A binder to this site on the YqcC family protein has to cover a chemically mixed surface. Helices present aromatic and aliphatic side chains, while the stretch beside them offers small polar residues and backbone groups that need hydrogen-bond partners once water is displaced. The binder here is a nanobody. All structures are models, and the effect of each mutation on binding is computed rather than measured.

Target sequence: MRRQAMKDDYQKLSRYLQRLENELQQLGWWSDLPPDSEAFESTAPFCYDRMTLDQWLQWVFIPSFQAIIDADKPLPEKCAITPMGEISWREESPETVTALISLMHDIDSLVSRHE

Starting nanobody: EVQLVESGGGLVQPGGSLRLSCAASGRTLSDYNIAWYRQAPGKGRELVAGIIFGTLIIYADSVKGRFTISRDNAKNTLYLQMNSLRPEDTAVYYCVADKFGIPTSGPFSPENFDYWGQGTLVTVSS

This is the structural model for those sequences.
């Protein structure tokens, strides 16, 4: 019973992660070049001192979730990326980021309901 | 639990090459973020190269183009090929591992790695 629910959640999450990638690509916020290696050593939440939020989503968030899914590992109990999106993109026009922030909320809701 | 044992260190002249190995036991390395760190005498530990999330390879700027990280999943072994060695590369080299998880900070933050090998000394001297 829990295994089937986890597999359903993996499928939903994988679709959300793909949509997240597509949205970042459409905005021109998806790069072929990773940040400098020092950025990956950041101790700050979301690496905010060394990465933009879109870089963190592309190079840390999406790949780490995909690796958890691919390895059939339990999802984390909490995920709260929406507030960081609201702060980081507060000066962007709503038309630019509304779909992206809504998707991040869907991801937070899906992951956090496994408490 | 994963246990890590490094080998392949030694004395080499500047411009020379060495290949470090890290044999893992207890767990399969393919399930971990894995890296090489080094520590020169009197200095802090620094990232040399890592493989995170199964596929993403990151190199420190100081070693790009000279060092190559790789792994052999069948042998459960991580490698570091070090070419064009310089005296500044002199250090104890550590193999490190951390379970896959959602990092809230940088995946190569030093606090994230719970498993460290004993280290292997590389000395580059003319």
């Amino acid at each position: 019973m829990r295994r089937q629910a986890m597999k359903d959640d993996y499928q939903k999450l994988s679709r959300y992660l793909q949509r997240l990638e597509n949205e970042l690509q459409q905005l021109g916020w998806w790069s072929d070049l990773p940040p400098d290696s020092e950025a990956f050593e950041s101790t700050a939440p979301f690496c905010y001192d060394r990465m933009t939020l879109d870089q963190w989503l592309q190079w840390v968030f999406i790949p780490s979730f995909q690796a958890i899914i691919d390895a059939d590992k339990p999802l984390p109990e909490k995920c709260a990326i929406t507030p960081m999106g609201e702060i980081s993109w507060r000066e962007e026009s709503p038309e630019t980021v509304t779909a992206l922030i809504s998707l991040m909320h869907d991801i937070d809701s899906l992951v956090s309901r496994h408490e | 639990e994963v246990q890590l044992v490094e080998s392949g260190g030694g004395l080499v002249q500047p411009g020379g090459s060495l290949r470090l190995s890290c044999a893992a036991s207890g767990r399969t390395l393919s399930d971990y973020n894995i890296a090489w760190y080094r520590q020169a005498p009197g200095k802090g530990r620094e990232l040399v190269a890592g493989i995170i999330f199964g596929t993403l390879i990151i190199y420190a700027d100081s070693v790009k183009g000279r060092f190559t990280i790789s792994r052999d999943n069948a042998k459960n072994t991580l490698y570091l090929q070090m070419n064009s060695l310089r005296p500044e590369d002199t250090a104890v080299y550590y193999c490190v591992a951390d379970k896959f998880g959602i990092p809230t900070s940088g995946p190569f933050s030093p606090e994230n790695f719970d498993y460290w090998g004993q280290g292997t000394l590389v000395t580059v001297s003319s």

Numbering runs sequentially along each chain and follows no antibody scheme. At the start, the binder's CDR2 lies against target residues including F40, W59 and V60, and its CDR3 spans both the target's F40 to T43 stretch and the helical face from V60 to I68. Each round mutates the reference, meaning the best design so far, and is compared with it.

## Round 1: F100N

With F100N in CDR3, the nanobody is expected to be a weaker binder. The phenylalanine rests against target A67, whereas the asparagine variant cannot be placed reliably. A small polar amide is probably a poor substitute for a ring on this nonpolar patch, and F100 stays.

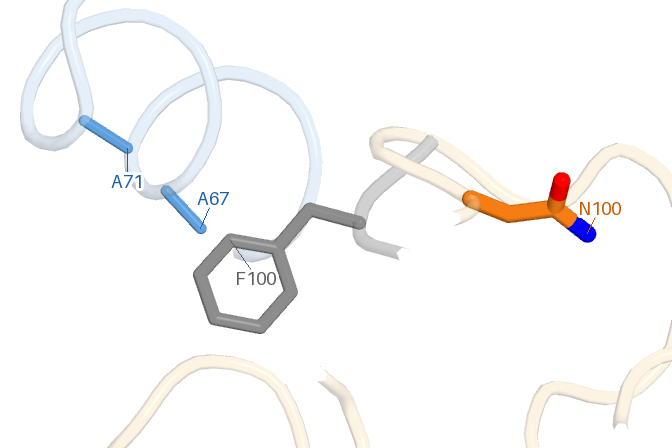
F100N, overlaid on the earlier design's pose near target A67 and A71, with the old side chain gray, the new one orange and target residues blue. Each close-up shows one of several predicted models, with close polar atoms joined by dashes; some don't hold up in repeat predictions, and the text doesn't count them.

## Round 2: G106H

G106H is expected to give a much weaker binder and is dropped. This CDR3 glycine forms a main-chain hydrogen bond with the backbone of target S42. The variant has no dependable bound model, but so close an approach between backbones plausibly leaves no room for a ring.

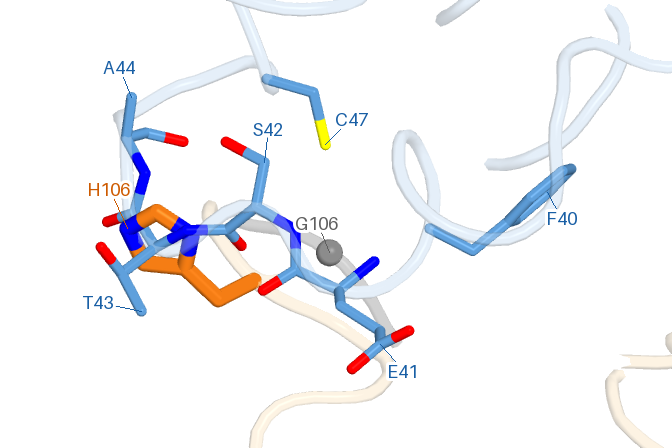
G106H, superimposed on the earlier design's pose, with target F40, E41, S42, T43, A44 and C47.

## Round 3: T104I

The T104I variant is expected to be a weaker binder, so threonine remains. In the reference, this CDR3 residue only grazes target A44, P45 and F46. How the variant sits is uncertain, and such light contacts do not explain the loss.

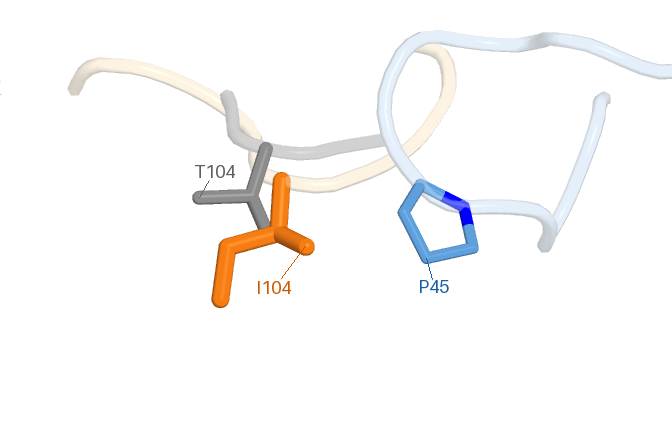
T104I beside target P45.

## Round 4: P107W

A much weaker binder is expected from P107W, which is discarded. The CDR3 proline nestles against target F40 and V60, and with tryptophan no reliable arrangement emerges. The indole may be too large for this spot, and the loop also loses proline's backbone constraint.

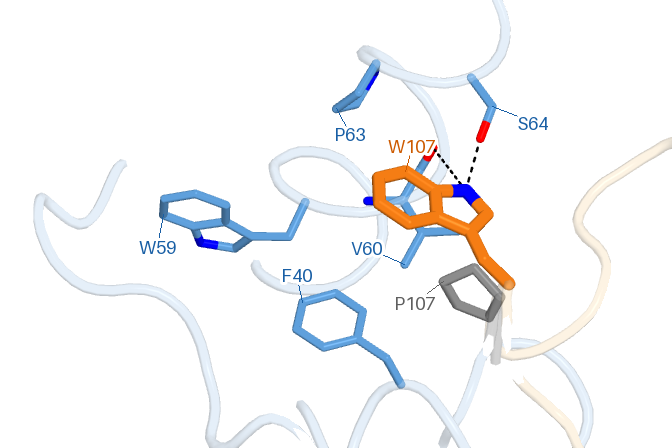
P107W among target F40, W59, V60, P63 and S64.

## Round 5: P107L

P107L is also expected to make a much weaker binder, leaving the starting design as the reference. Leucine could in principle suit proline's nonpolar partners, target F40 and V60, yet the variant cannot be positioned with confidence. This suggests that compact shape or backbone geometry matters here in addition to hydrophobicity.

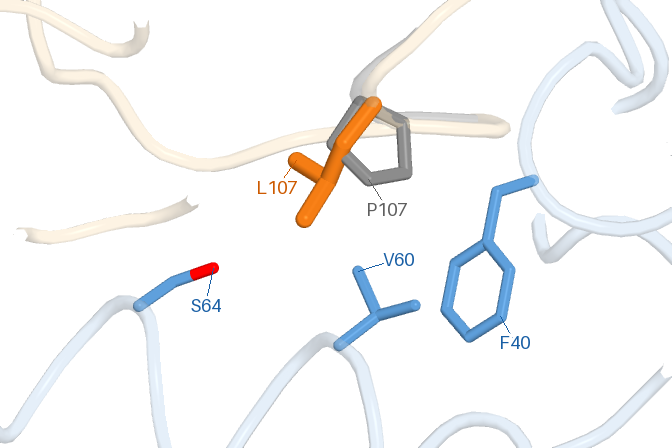
P107L with target F40, V60 and S64.

## Round 6: K99E

With K99E, the design is expected to be a much stronger binder, and it becomes the reference. Neither lysine nor glutamate at this CDR3 position keeps a consistent contact with the target, so contacts do not account for the gain. The charge reversal might improve longer-range electrostatics or the loop's own conformation.

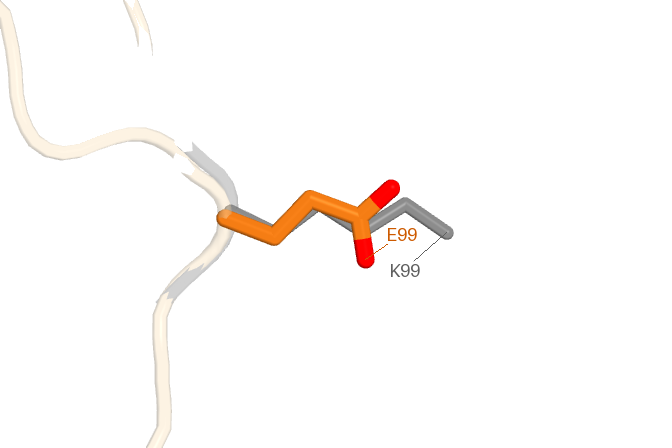
K99E, with no target residue near enough to be drawn.

## Round 7: S109A

S109A is expected to leave binding strength essentially unchanged and is not adopted. Both serine and alanine at this CDR3 position skim the target from F40 to T43. The hydroxyl appears to contribute little.

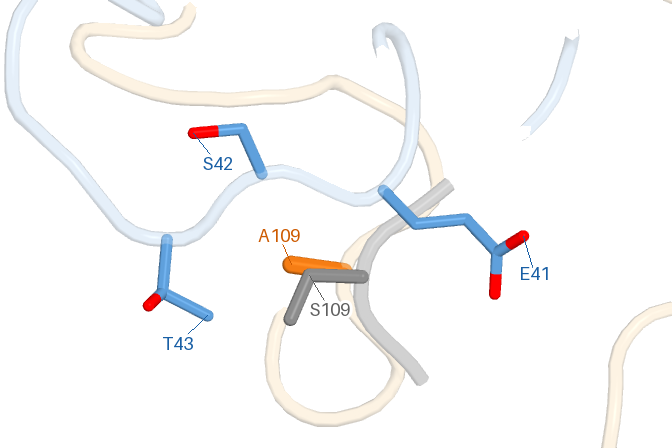
S109A next to target E41, S42 and T43.

## Round 8: I52L

The CDR2 mutation I52L is expected to yield a stronger binder and joins K99E in the reference. Both isomers lie against target F40. Moving the branch one carbon away from the backbone may let leucine fit the ring more closely, although it gains no new partner.

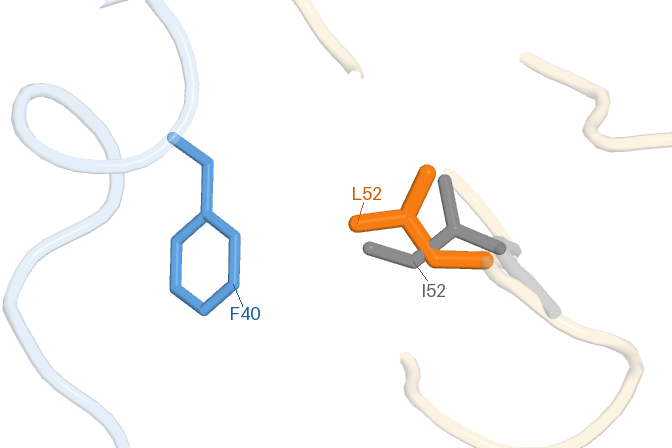
I52L against target F40.

## Round 9: P107V

The nanobody carrying P107V is expected to be a weaker binder, so proline is kept. Its packing against target F40 and V60 gives way to a hydrogen bond between the valine and F40 backbones, and binder Y59 gains a backbone hydrogen bond to target S37. These bonds apparently do not repay the lost fit. The penalty is milder than for leucine or tryptophan, consistent with limited space, though those were tested on an earlier reference.

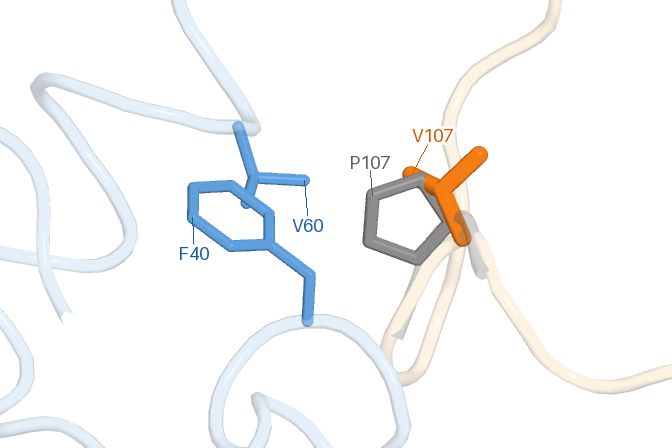
P107V with target F40 and V60.

## Round 10: G106Y+S109K

G106Y+S109K is expected to produce a much weaker binder, and neither mutation is kept. In the reference, glycine bonds to the backbone of target S42 and serine lightly brushes the same stretch, but the variant has no trustworthy placement. Crowding at binder position 106 would agree with round 2, though the lysine's share cannot be separated.

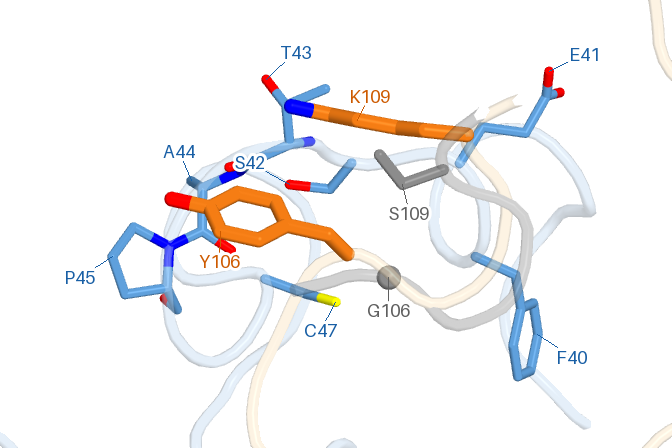
G106Y+S109K, overlaid on the earlier design's pose, with target F40 through P45 and C47.

## Round 11: F100P

F100P is expected to make the nanobody a much weaker binder and is set aside. In the current reference, phenylalanine lies across target A67, A71 and K73, while proline makes only glancing contact with A67, I68 and K73. As with asparagine, losing the broad nonpolar surface is a likely cause, and proline may also distort the loop.

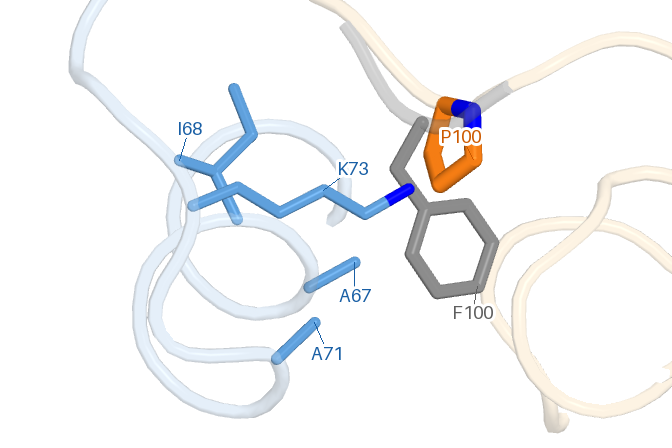
F100P facing target A67, I68, A71 and K73.

## Round 12: L56I+T104K

The L56I+T104K variant is expected to be a comparable binder, so the reference stands. At binder position 56 in CDR2, contact with target W59 persists while F40 is exchanged for P63. Binder T104 by now shares a main-chain hydrogen bond with target F46, which lysine preserves. Elsewhere, binder S109 gains hydrogen bonds to the backbone of target E41 and S42, and binder I102 loses target F61. These shifts may cancel, or each may matter little.

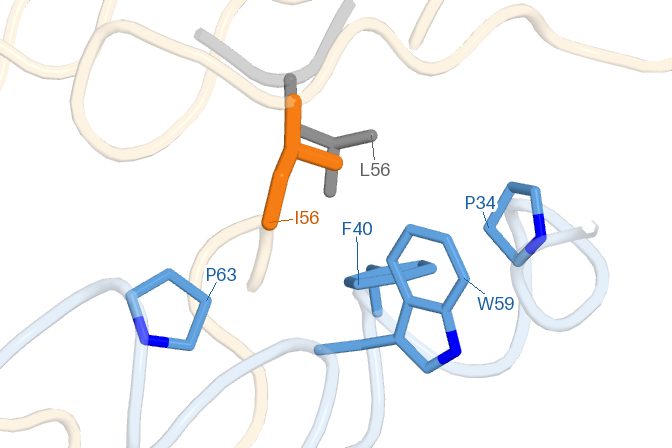
L56I with target P34, F40, W59 and P63.

## Round 13: G101P

A much weaker binder is expected with G101P, and glycine stays. Either residue sits at the fringe of target S64 and I68, but the neighboring binder residue I102 loses its packing against target F61, S64 and F65. Proline's restricted backbone probably reshapes CDR3 and draws that side chain off the helix.

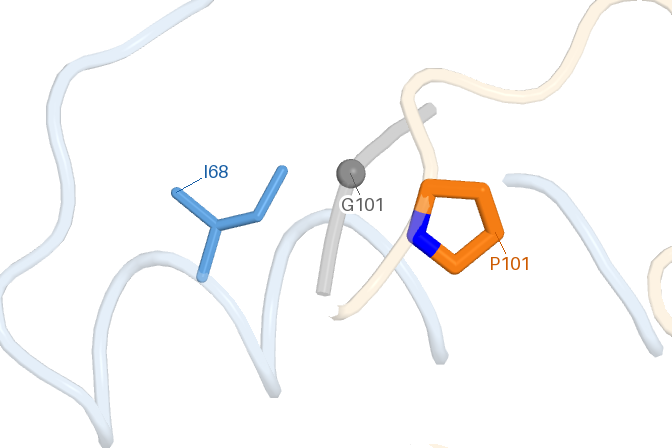
G101P near target I68.

## Round 14: S105F

S105F is expected to give a binder of about equal strength and is not carried forward. Serine at this CDR3 position contacts target T43, and the ring extends that to A44 and P45, while binder I102 loses target P76. There seems to be room for bulk here, but the wider coverage brings no predicted benefit.

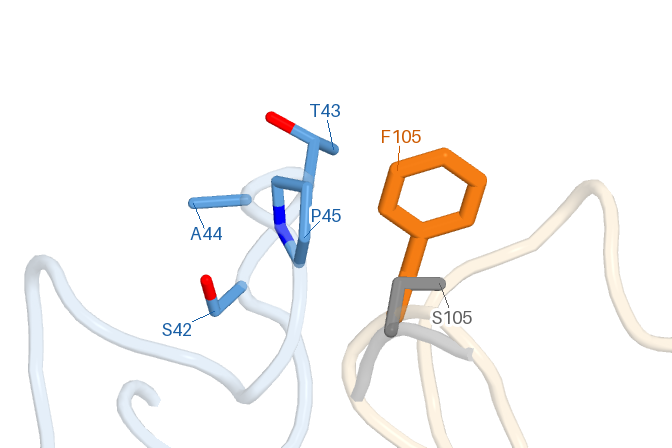
S105F along target S42, T43, A44 and P45.

## Round 15: S105V+F108L

With S105V+F108L, the design is expected to be a stronger binder, and both mutations enter the reference. Valine keeps the contact with target T43. Leucine retains both the main-chain hydrogen bond and the packing with target F40 but gives up E41, and binder I102 loses target P76. The contacts offer no clear reason for the gain. Medium-sized aliphatic side chains may fit better, but neither mutation can be credited alone.

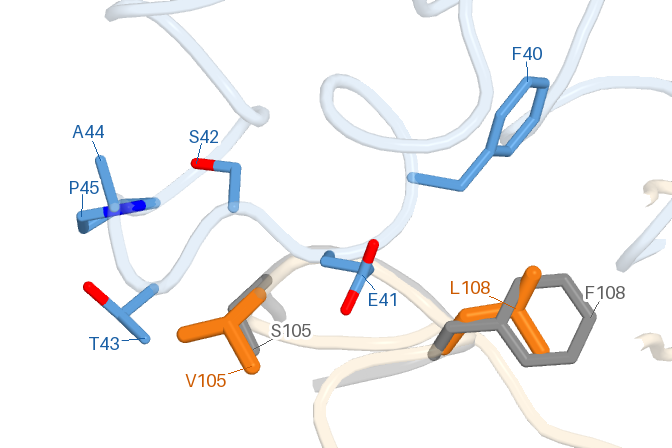
S105V+F108L beside target F40 through P45.

## Round 16: F100E+L108F

F100E+L108F is expected to be a much weaker binder and is rejected. Glutamate only brushes target A67 and K73, where phenylalanine covered both along with A71. The restored binder F108 regains target E41, and binder I102 recovers target P76. Binder D31 trades packing against target A71 for a backbone hydrogen bond to K73, while binder D61 comes near the like-charged target D36. Losing the ring at position 100 fits rounds 1 and 11, but the reversion at 108 and charge repulsion may also contribute.

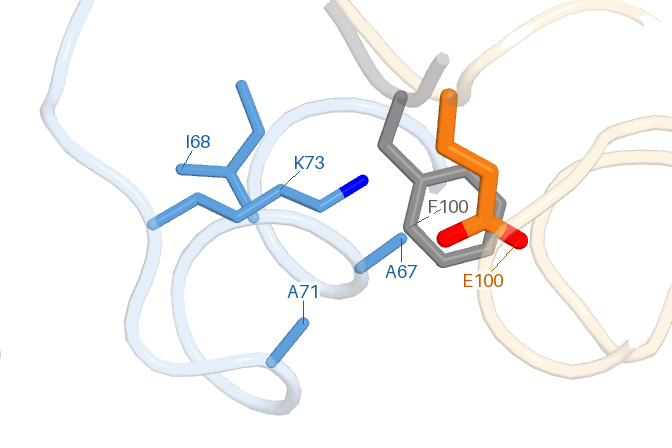
F100E facing target A67, I68, A71 and K73.

## The final design and what the target favors

The best design is the round 15 reference, I52L+K99E+S105V+F108L. It is expected to be a much stronger binder than the start, and its interface is modelled with confidence.

Final nanobody: EVQLVESGGGLVQPGGSLRLSCAASGRTLSDYNIAWYRQAPGKGRELVAGILFGTLIIYADSVKGRFTISRDNAKNTLYLQMNSLRPEDTAVYYCVADEFGIPTVGPLSPENFDYWGQGTLVTVSS

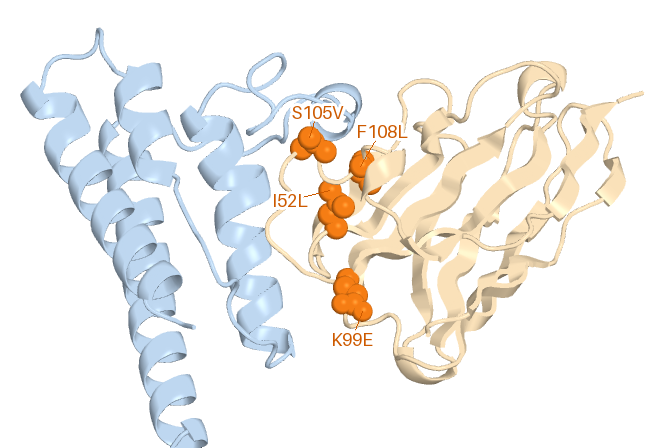
The whole final complex, with the target pale blue, the binder pale orange and the side chains that differ from the start as orange spheres.

The predictions favor a nonpolar cluster around target F40, supplied by binder L52, L56, I58, P107 and L108. Leucine is preferred to isoleucine at 52, and proline to every replacement tried at 107. Along the target's helical face, binder F53, I102 and P103 provide hydrophobic cover, although none was varied. Binder position 100 favors phenylalanine across target A67, A71 and K73.

Main-chain hydrogen bonds join binder G106 to target S42 and binder L108 to target F40. Nearby, binder position 105 tolerates a range of sizes and does best as valine paired with L108, while 109 accepts serine or alanine. Glutamate is strongly favored over lysine at binder position 99, despite having no lasting target contact.

The predictions argue against bulky residues at binder positions 106 and 107, proline at 100 or 101, and polar replacements for F100. Preserving the shape of CDR3 appears to count for more than adding contacts.